# A minibinder against a Pseudoxanthomonas Tdi1 domain protein

The target was the T6SS immunity protein Tdi1 C-terminal domain-containing protein from Pseudoxanthomonas.

Target sequence: MAITLDELSVALGEAGRDTLLADWHWLTGEGVQPLMLTLAGDAFVQLVGDDGIYLLDCAQGLLQKVADDVPEFLAQLGNADFVADAFRFDLVAPRIREGGLPAAGQVLALRVPLPLGGLLETDNLEPAELAAHFALTGQLHAQVAALAPGQAVSDISFATE

Starting minibinder sequence: SEEERREFEEEMRELMEEMQEIMAEIREAEEAGEDDEELKELIEEYSEVVQIMIREQAEYYANQ

The two are predicted to dock like this:
């Protein structure tokens, strides 16, 4: 069975749209507009005053420009190499084939985040709720970005209740 | 089918035009110095149109 772009995506909910990325505002700025969410737990966004489309890479804590405007972004969604890379097809497809899609409103998140020694691999994926995922990854990477040179990542803590 | 493709392309064209009109309204509002609340509403309308375009494209290709 072929895996579709729709299956590699997670729907934006109306209630969470304004606050979904609040814990990422240190990187995106306030007023960021989420346009599309990926099953791998990333988000395509637009920033205030910028026509470009950016990928918020929640695993690495990075914001990467992927298109100069919406028409270019729509064209990229038809490009198989772009989709495979940006939606992390090789990471999530084996998990989908083995265990199916997670529930609506969930992503496949890294059980052990990369800054804490986790690997970007299929065996490190688990279902997570959208809001919890973006909040936890945003809080984690905000702390990572605030580390002084030479500070160990072991000084980072999660609020995981 | 070719009819489904034609209908999809026409709908995307209409959405693109709506997006471009809202982009022009945003630009004009910024140049006019309109307040943040009106500008926020226009940006939300723009974002909604873009999200519709993304969803329609994804749905079309899922049915290929």

All structures and binding effects described here were predicted by computation, and none was measured.

## The middle of the second helix

With V50A and Q51V, predicted binding came out weaker than for the starting design. In the binder's second helix, V50 had rested against target L35 and V70, while Q51 had touched L35 and hydrogen-bonded to the backbone of target P34. Alanine offers less nonpolar surface, and a valine side chain cannot form hydrogen bonds, so either change could have been costly. The variant could not be placed reliably on the target, and the starting sequence remained the working design.

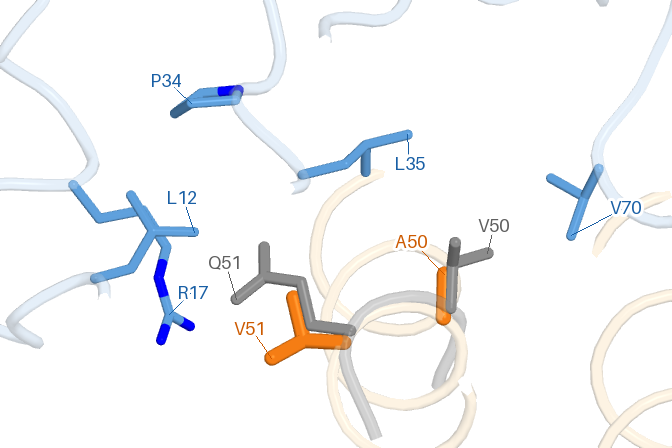
Q51V and V50A, laid onto the earlier pose near target R17, P34, L35 and V70, with old side chains in gray, new ones in orange and target residues in blue. Dashes in these pictures mark polar contacts in a single prediction; a bond that most other predictions lack is treated as absent in the text.

Under the combination E44D, Y46E, S47Y and Q51E, the modelled interaction was disfavoured, and no dependable pose emerged. Binder Y46 had hydrogen-bonded to target Q46, S47 had lain against target Q33, and E44 had sat near the similarly charged target D18. The mutations kept that acidic pairing, removed an aromatic ring, added bulk at 47 and took away the hydrogen-bond donor at 51. Their separate effects were unknown, and all were dropped.

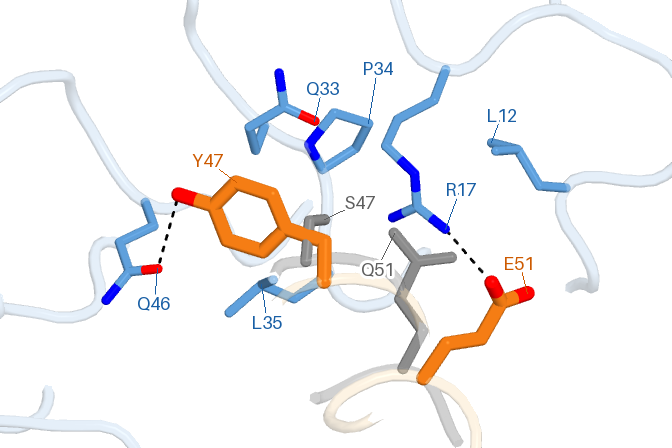
S47Y and Q51E, shown with target R17, Q33, P34, L35 and Q46.

The M12N and Q51M design was assessed next, and its predicted binding was weaker than that of the working design. Binder M12, in the first helix, had only grazed target L74. Methionine at 51 resembles glutamine in length but lacks the amide that bonded to target P34, a plausible cause of the loss. With the pose uncertain and M12N also present, this remained an inference, and neither mutation was kept.

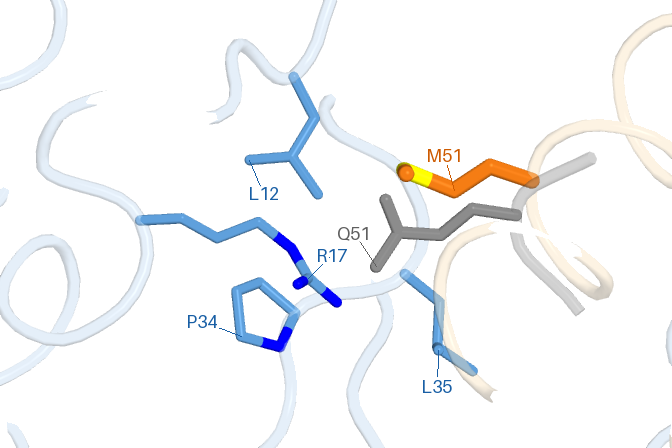
Q51M, shown with target L12, R17, P34 and L35.

## The first helix and the polar rim

M19I together with M23Y was a predicted loss for binding. Binder M19 had leaned on target V70, and M23 had brushed target D51. A branched isoleucine and a broad tyrosine may have fitted less easily than the flexible methionines, but no trustworthy pose was available to show this. Both methionines stayed.

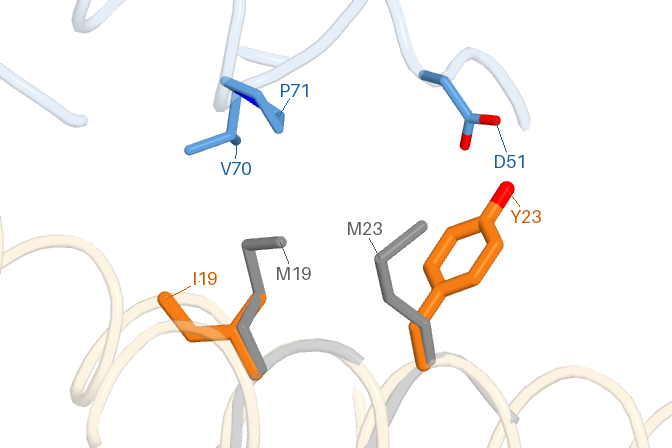
M23Y and M19I, laid onto the earlier pose beside target D51, V70 and P71.

S47A, applied to this binder, yielded a design predicted to bind about as well as the working design. Alanine sat against target Q33 just as serine had, suggesting that a small side chain sufficed and that the hydroxyl added little at this stage. Serine was retained.

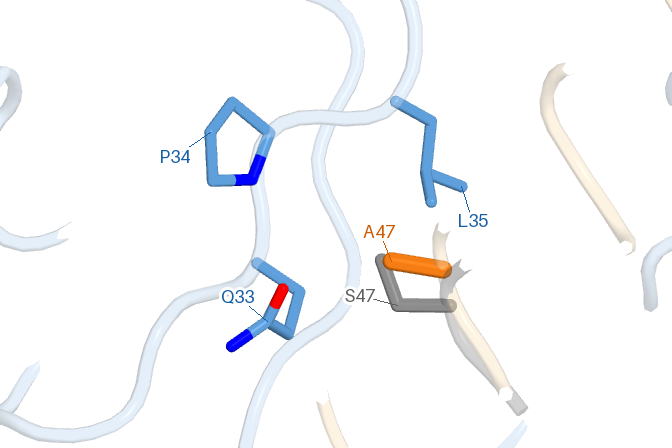
S47A, shown with target Q33, P34 and L35.

After M23R, the binder showed a loss in predicted affinity. Arginine might have paired with target D51, which methionine had scarcely reached, but the complex could not be modelled with confidence. The old contact was too slight to explain the result. Methionine may have helped hold the binder's own helices together, and it was left in place.

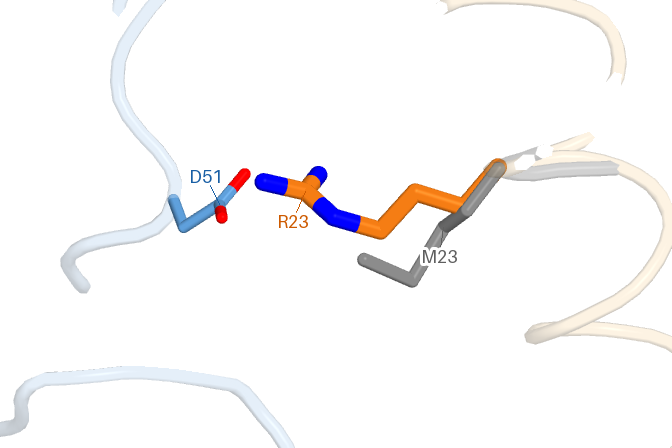
M23R, laid onto the earlier pose near target D51.

With K40E, computed binding came out about equal to that of the working design. Binder K40 had made no consistent contact, whereas glutamate brought a negative charge close to target D18. Any repulsion was apparently mild, as it can be where water screens exposed charges. The mutation was not adopted.

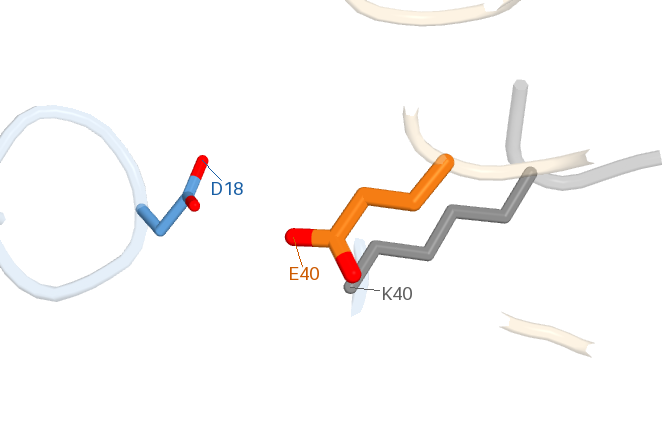
K40E, shown with target D18.

Under Y46F, S47K, E48L and Q57L together, the predicted interaction was disfavoured. The set removed the side-chain groups that hydrogen-bonded to target Q46 and the backbone of target L74, along with the acid that formed a salt bridge to target R17. It also put a long lysine where serine had met target Q33. No reliable pose resulted, no single mutation could be blamed, and the set was discarded.

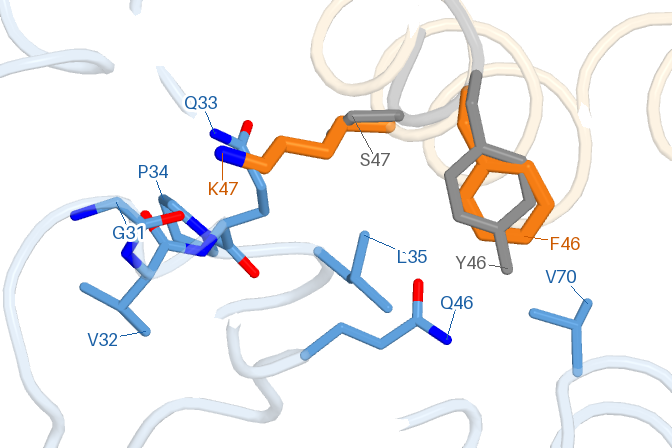
S47K and Y46F, laid onto the earlier pose with target Q33, L35, Q46 and V70 among the residues drawn.

For the E25Q and E44V design, predicted binding was stronger than that of the working design. Binder position 25 made no lasting target contact before or after. At 44, a glutamate near target D18 gave way to a valine that lightly touched target Q33. Relief of charge repulsion may have helped, although K40E had shown that an acid near D18 was not always costly, and neither mutation was tested alone. The pair entered the working design.

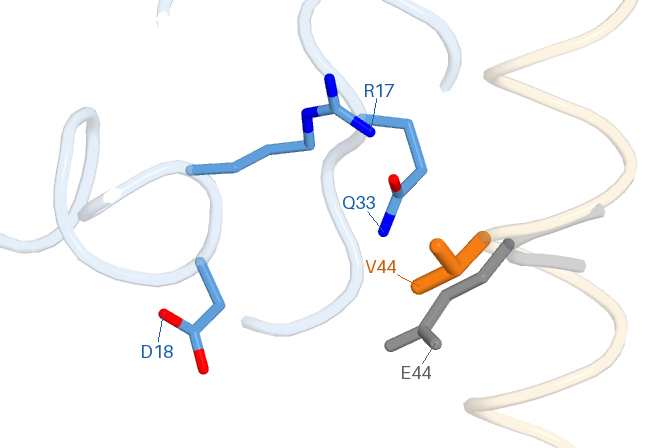
E44V, shown with target R17, D18 and Q33.

## The hydrophobic patch and the core contacts

Q57L together with A58L was a large predicted gain for binding, and both were carried forward. Binder Q57 had lain along target L74 and hydrogen-bonded to its backbone, whereas L57 settled against target L77. A58 had hardly reached target L5, whereas L58 pressed against both L5 and M36. Fuller coverage of this nonpolar patch probably outweighed the lost hydrogen bond, though the credit could not be divided. Q57L had also been in an unsuccessful set, a reminder that a group's outcome need not apply to each member.

Contacts shifted elsewhere too. Binder R27 formed a salt bridge with target D51, I43 reached target V48, and S47 hydrogen-bonded to target Q33. Binder Y46 lost its hydrogen bond to target Q46, and I54 lost touch with target L77.

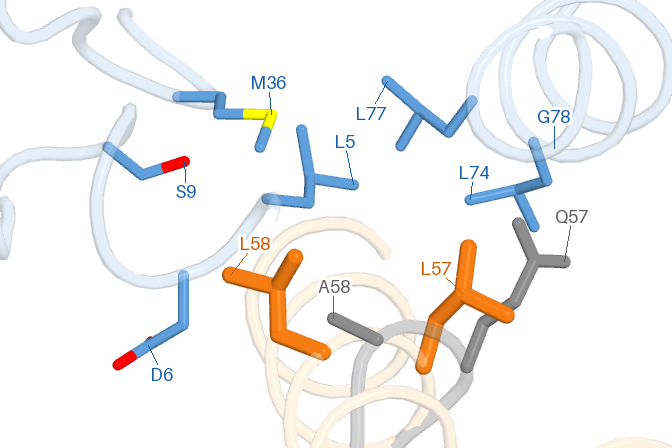
Q57L and A58L, shown with target L5, M36, L74 and L77.

M12F and Q51F, applied to this binder, yielded a much looser predicted binder with no credible pose. Binder M12 had only skimmed target L74, but Q51 by now touched target L12 and L35 and hydrogen-bonded to both R17 and the P34 backbone. Phenylalanine could supply neither bond and may have been too bulky. Both mutations were rejected. Valine, glutamate, methionine and phenylalanine at 51 had each accompanied a predicted loss, pointing to a need for glutamine, although each had come with other changes.

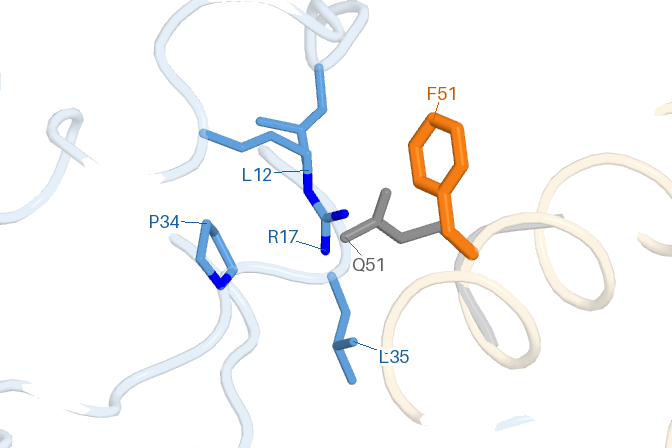
Q51F, shown with target L12, R17, P34 and L35.

After E48Y, the binder showed parity in predicted affinity with the working design. Binder E48 was by then only in marginal contact with target R17, and tyrosine lay against that arginine instead. Aromatic rings can associate favourably with arginine, so one modest interaction may have replaced another. Glutamate stayed.

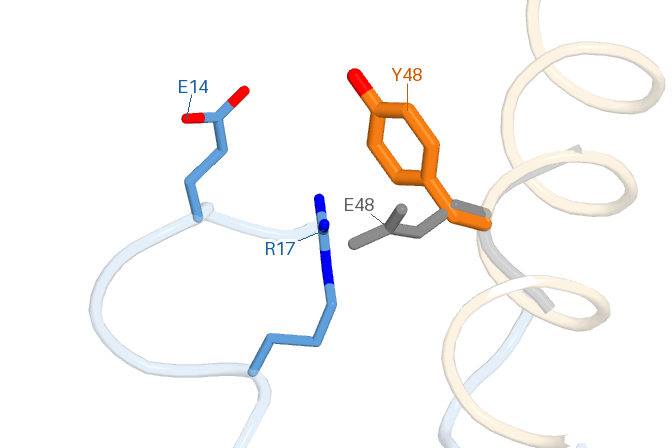
E48Y, shown with target E14 and R17.

## The edge of the strands

With Y46K, predicted binding came out stronger, and lysine joined the working design. Tyrosine had been resting against target Q46 and V70 without its original hydrogen bond. Lysine restored a bond to Q46, perhaps because its flexible chain could position a donor more freely. Binder L57 also gained contact with target L74, while binder R27 lost its salt bridge to target D51 and I43 left target V48, so the benefit may not have been purely local.

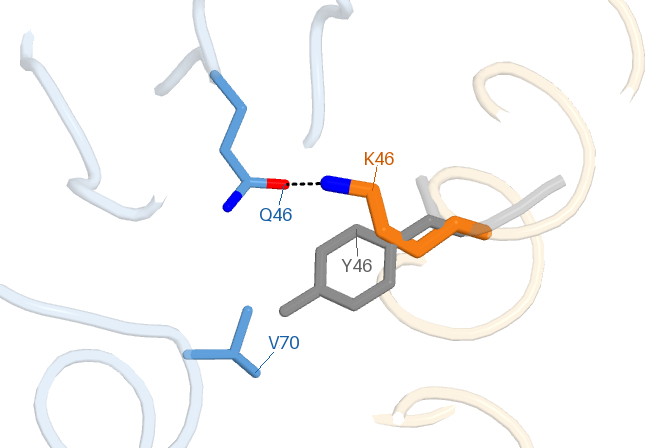
Y46K, shown with target Q46 and V70.

Under I43R, the modelled interaction was favoured, and the mutation was kept. Isoleucine had contacted target Q33, whereas arginine lay against target V48. Its long chain can meet a nonpolar residue while leaving the charged tip in water. No new salt bridge appeared, however, and the contacts did not fully explain the gain.

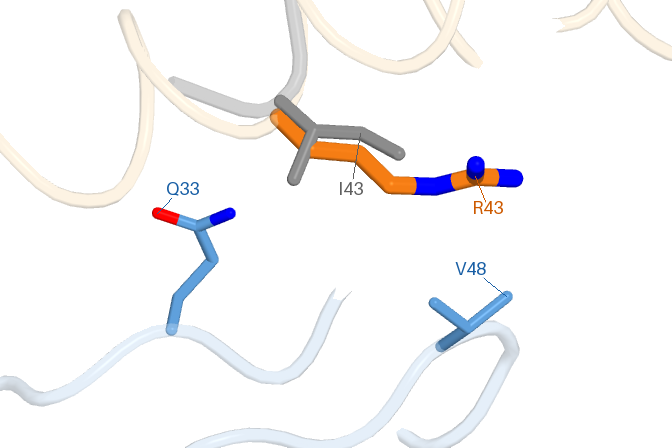
I43R, shown with target Q33 and V48.

## The C-terminal turns

The Y61L design had predicted binding on par with that of the working design. Tyrosine had covered target G78, while leucine made only glancing contact with target L5 and L77. The ring therefore seemed dispensable, but leucine offered no clear advantage and was not adopted on this result.

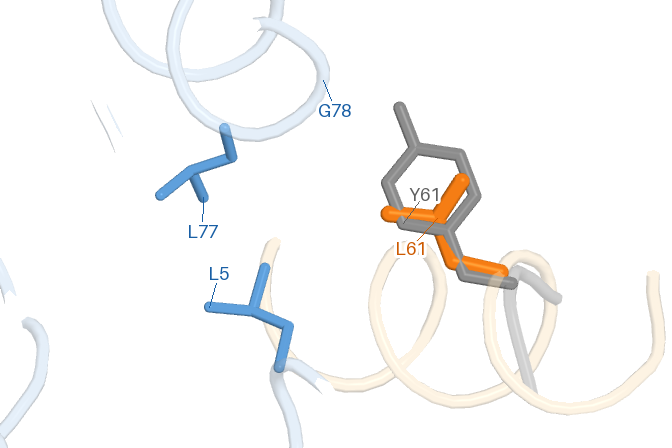
Y61L, shown with target L5, L77 and G78.

L58I was predicted to be binding-neutral. Isoleucine preserved leucine's contacts with target L5 and M36 and added one with target D6. The site appeared to accept either shape of aliphatic side chain, and the extra contact brought no evident benefit. The working design kept leucine.

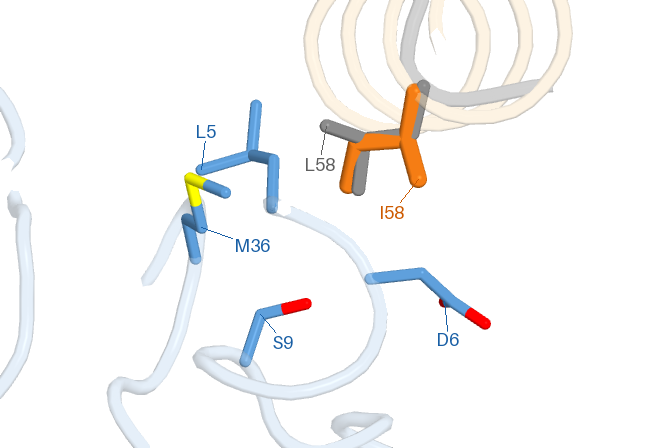
L58I, shown with target L5, D6, S9 and M36.

E4I, V50I, L58I and Y61L, applied together, yielded a tighter predicted binder, and all were kept. Binder position 4 stayed out of regular contact with the target. I50 met target L35 and V70 as valine had, I58 again added target D6, and L61 lightly touched target L5, L77 and G78. Binder E48 regained its salt bridge to target R17, and I54 its contact with target L77. Since L58I and Y61L had each been neutral alone, a snugger fit from the larger I50 was a plausible explanation, but E4I or a combined effect could not be excluded.

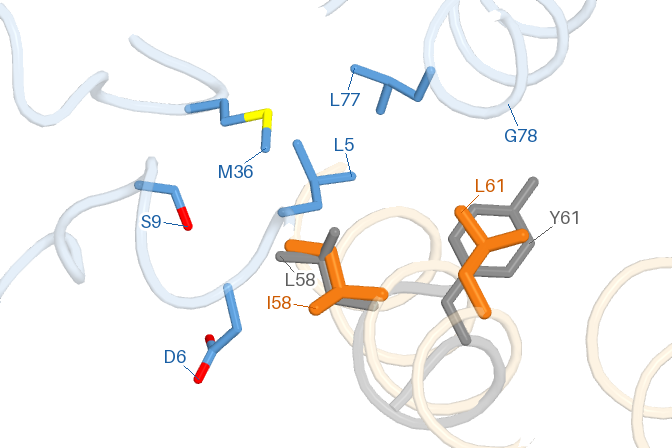
L58I and Y61L, shown with target L5, D6, M36, L77 and G78.

## What the target asked of a binder

That design was the best overall, with a confidently modelled interface and predicted binding far stronger than at the start. It carried E4I, E25Q, I43R, E44V, Y46K, V50I, Q57L, A58I and Y61L.

Final minibinder sequence: SEEIRREFEEEMRELMEEMQEIMAQIREAEEAGEDDEELKELRVEKSEVIQIMIRELIEYLANQ

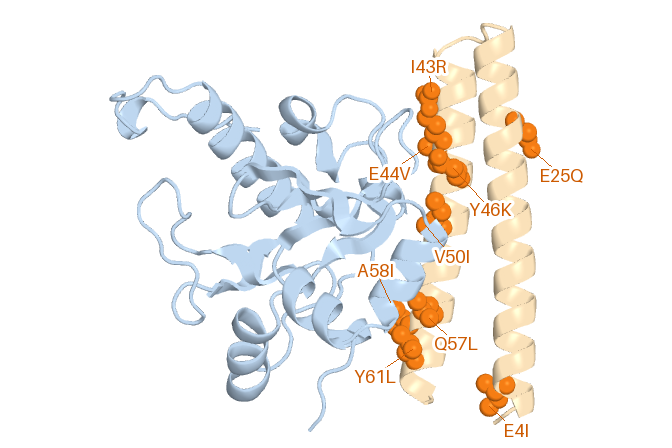
The whole final complex, with the target in pale blue, the binder in pale orange and side chains that differ from the start as orange spheres.

The predictions favoured a nonpolar face on the binder's second helix: I50 against target L35 and V70, M53 against L74, I54 against L35, M36, F73 and L77, L57 against L74 and L77, and leucine or isoleucine at 58 against L5 and M36. From the first helix, binder M16 and M19 covered target P71 and V70.

Among polar positions, the predictions favoured glutamine at binder 51, bonding to target R17 and the P34 backbone. A small serine or alanine suited binder 47 beside target Q33, and either glutamate or tyrosine suited 48 beside target R17. Arginine at 43 and lysine at 46 were each preferred to the original residue, although the lysine's hydrogen bond was not among the final design's main contacts.

The clearest single change to avoid was arginine at binder 23. On less direct evidence from combined mutations, the predictions also argued against replacing Q51, shrinking position 50, putting a large side chain at 47, or leaving an acid at 44 near target D18.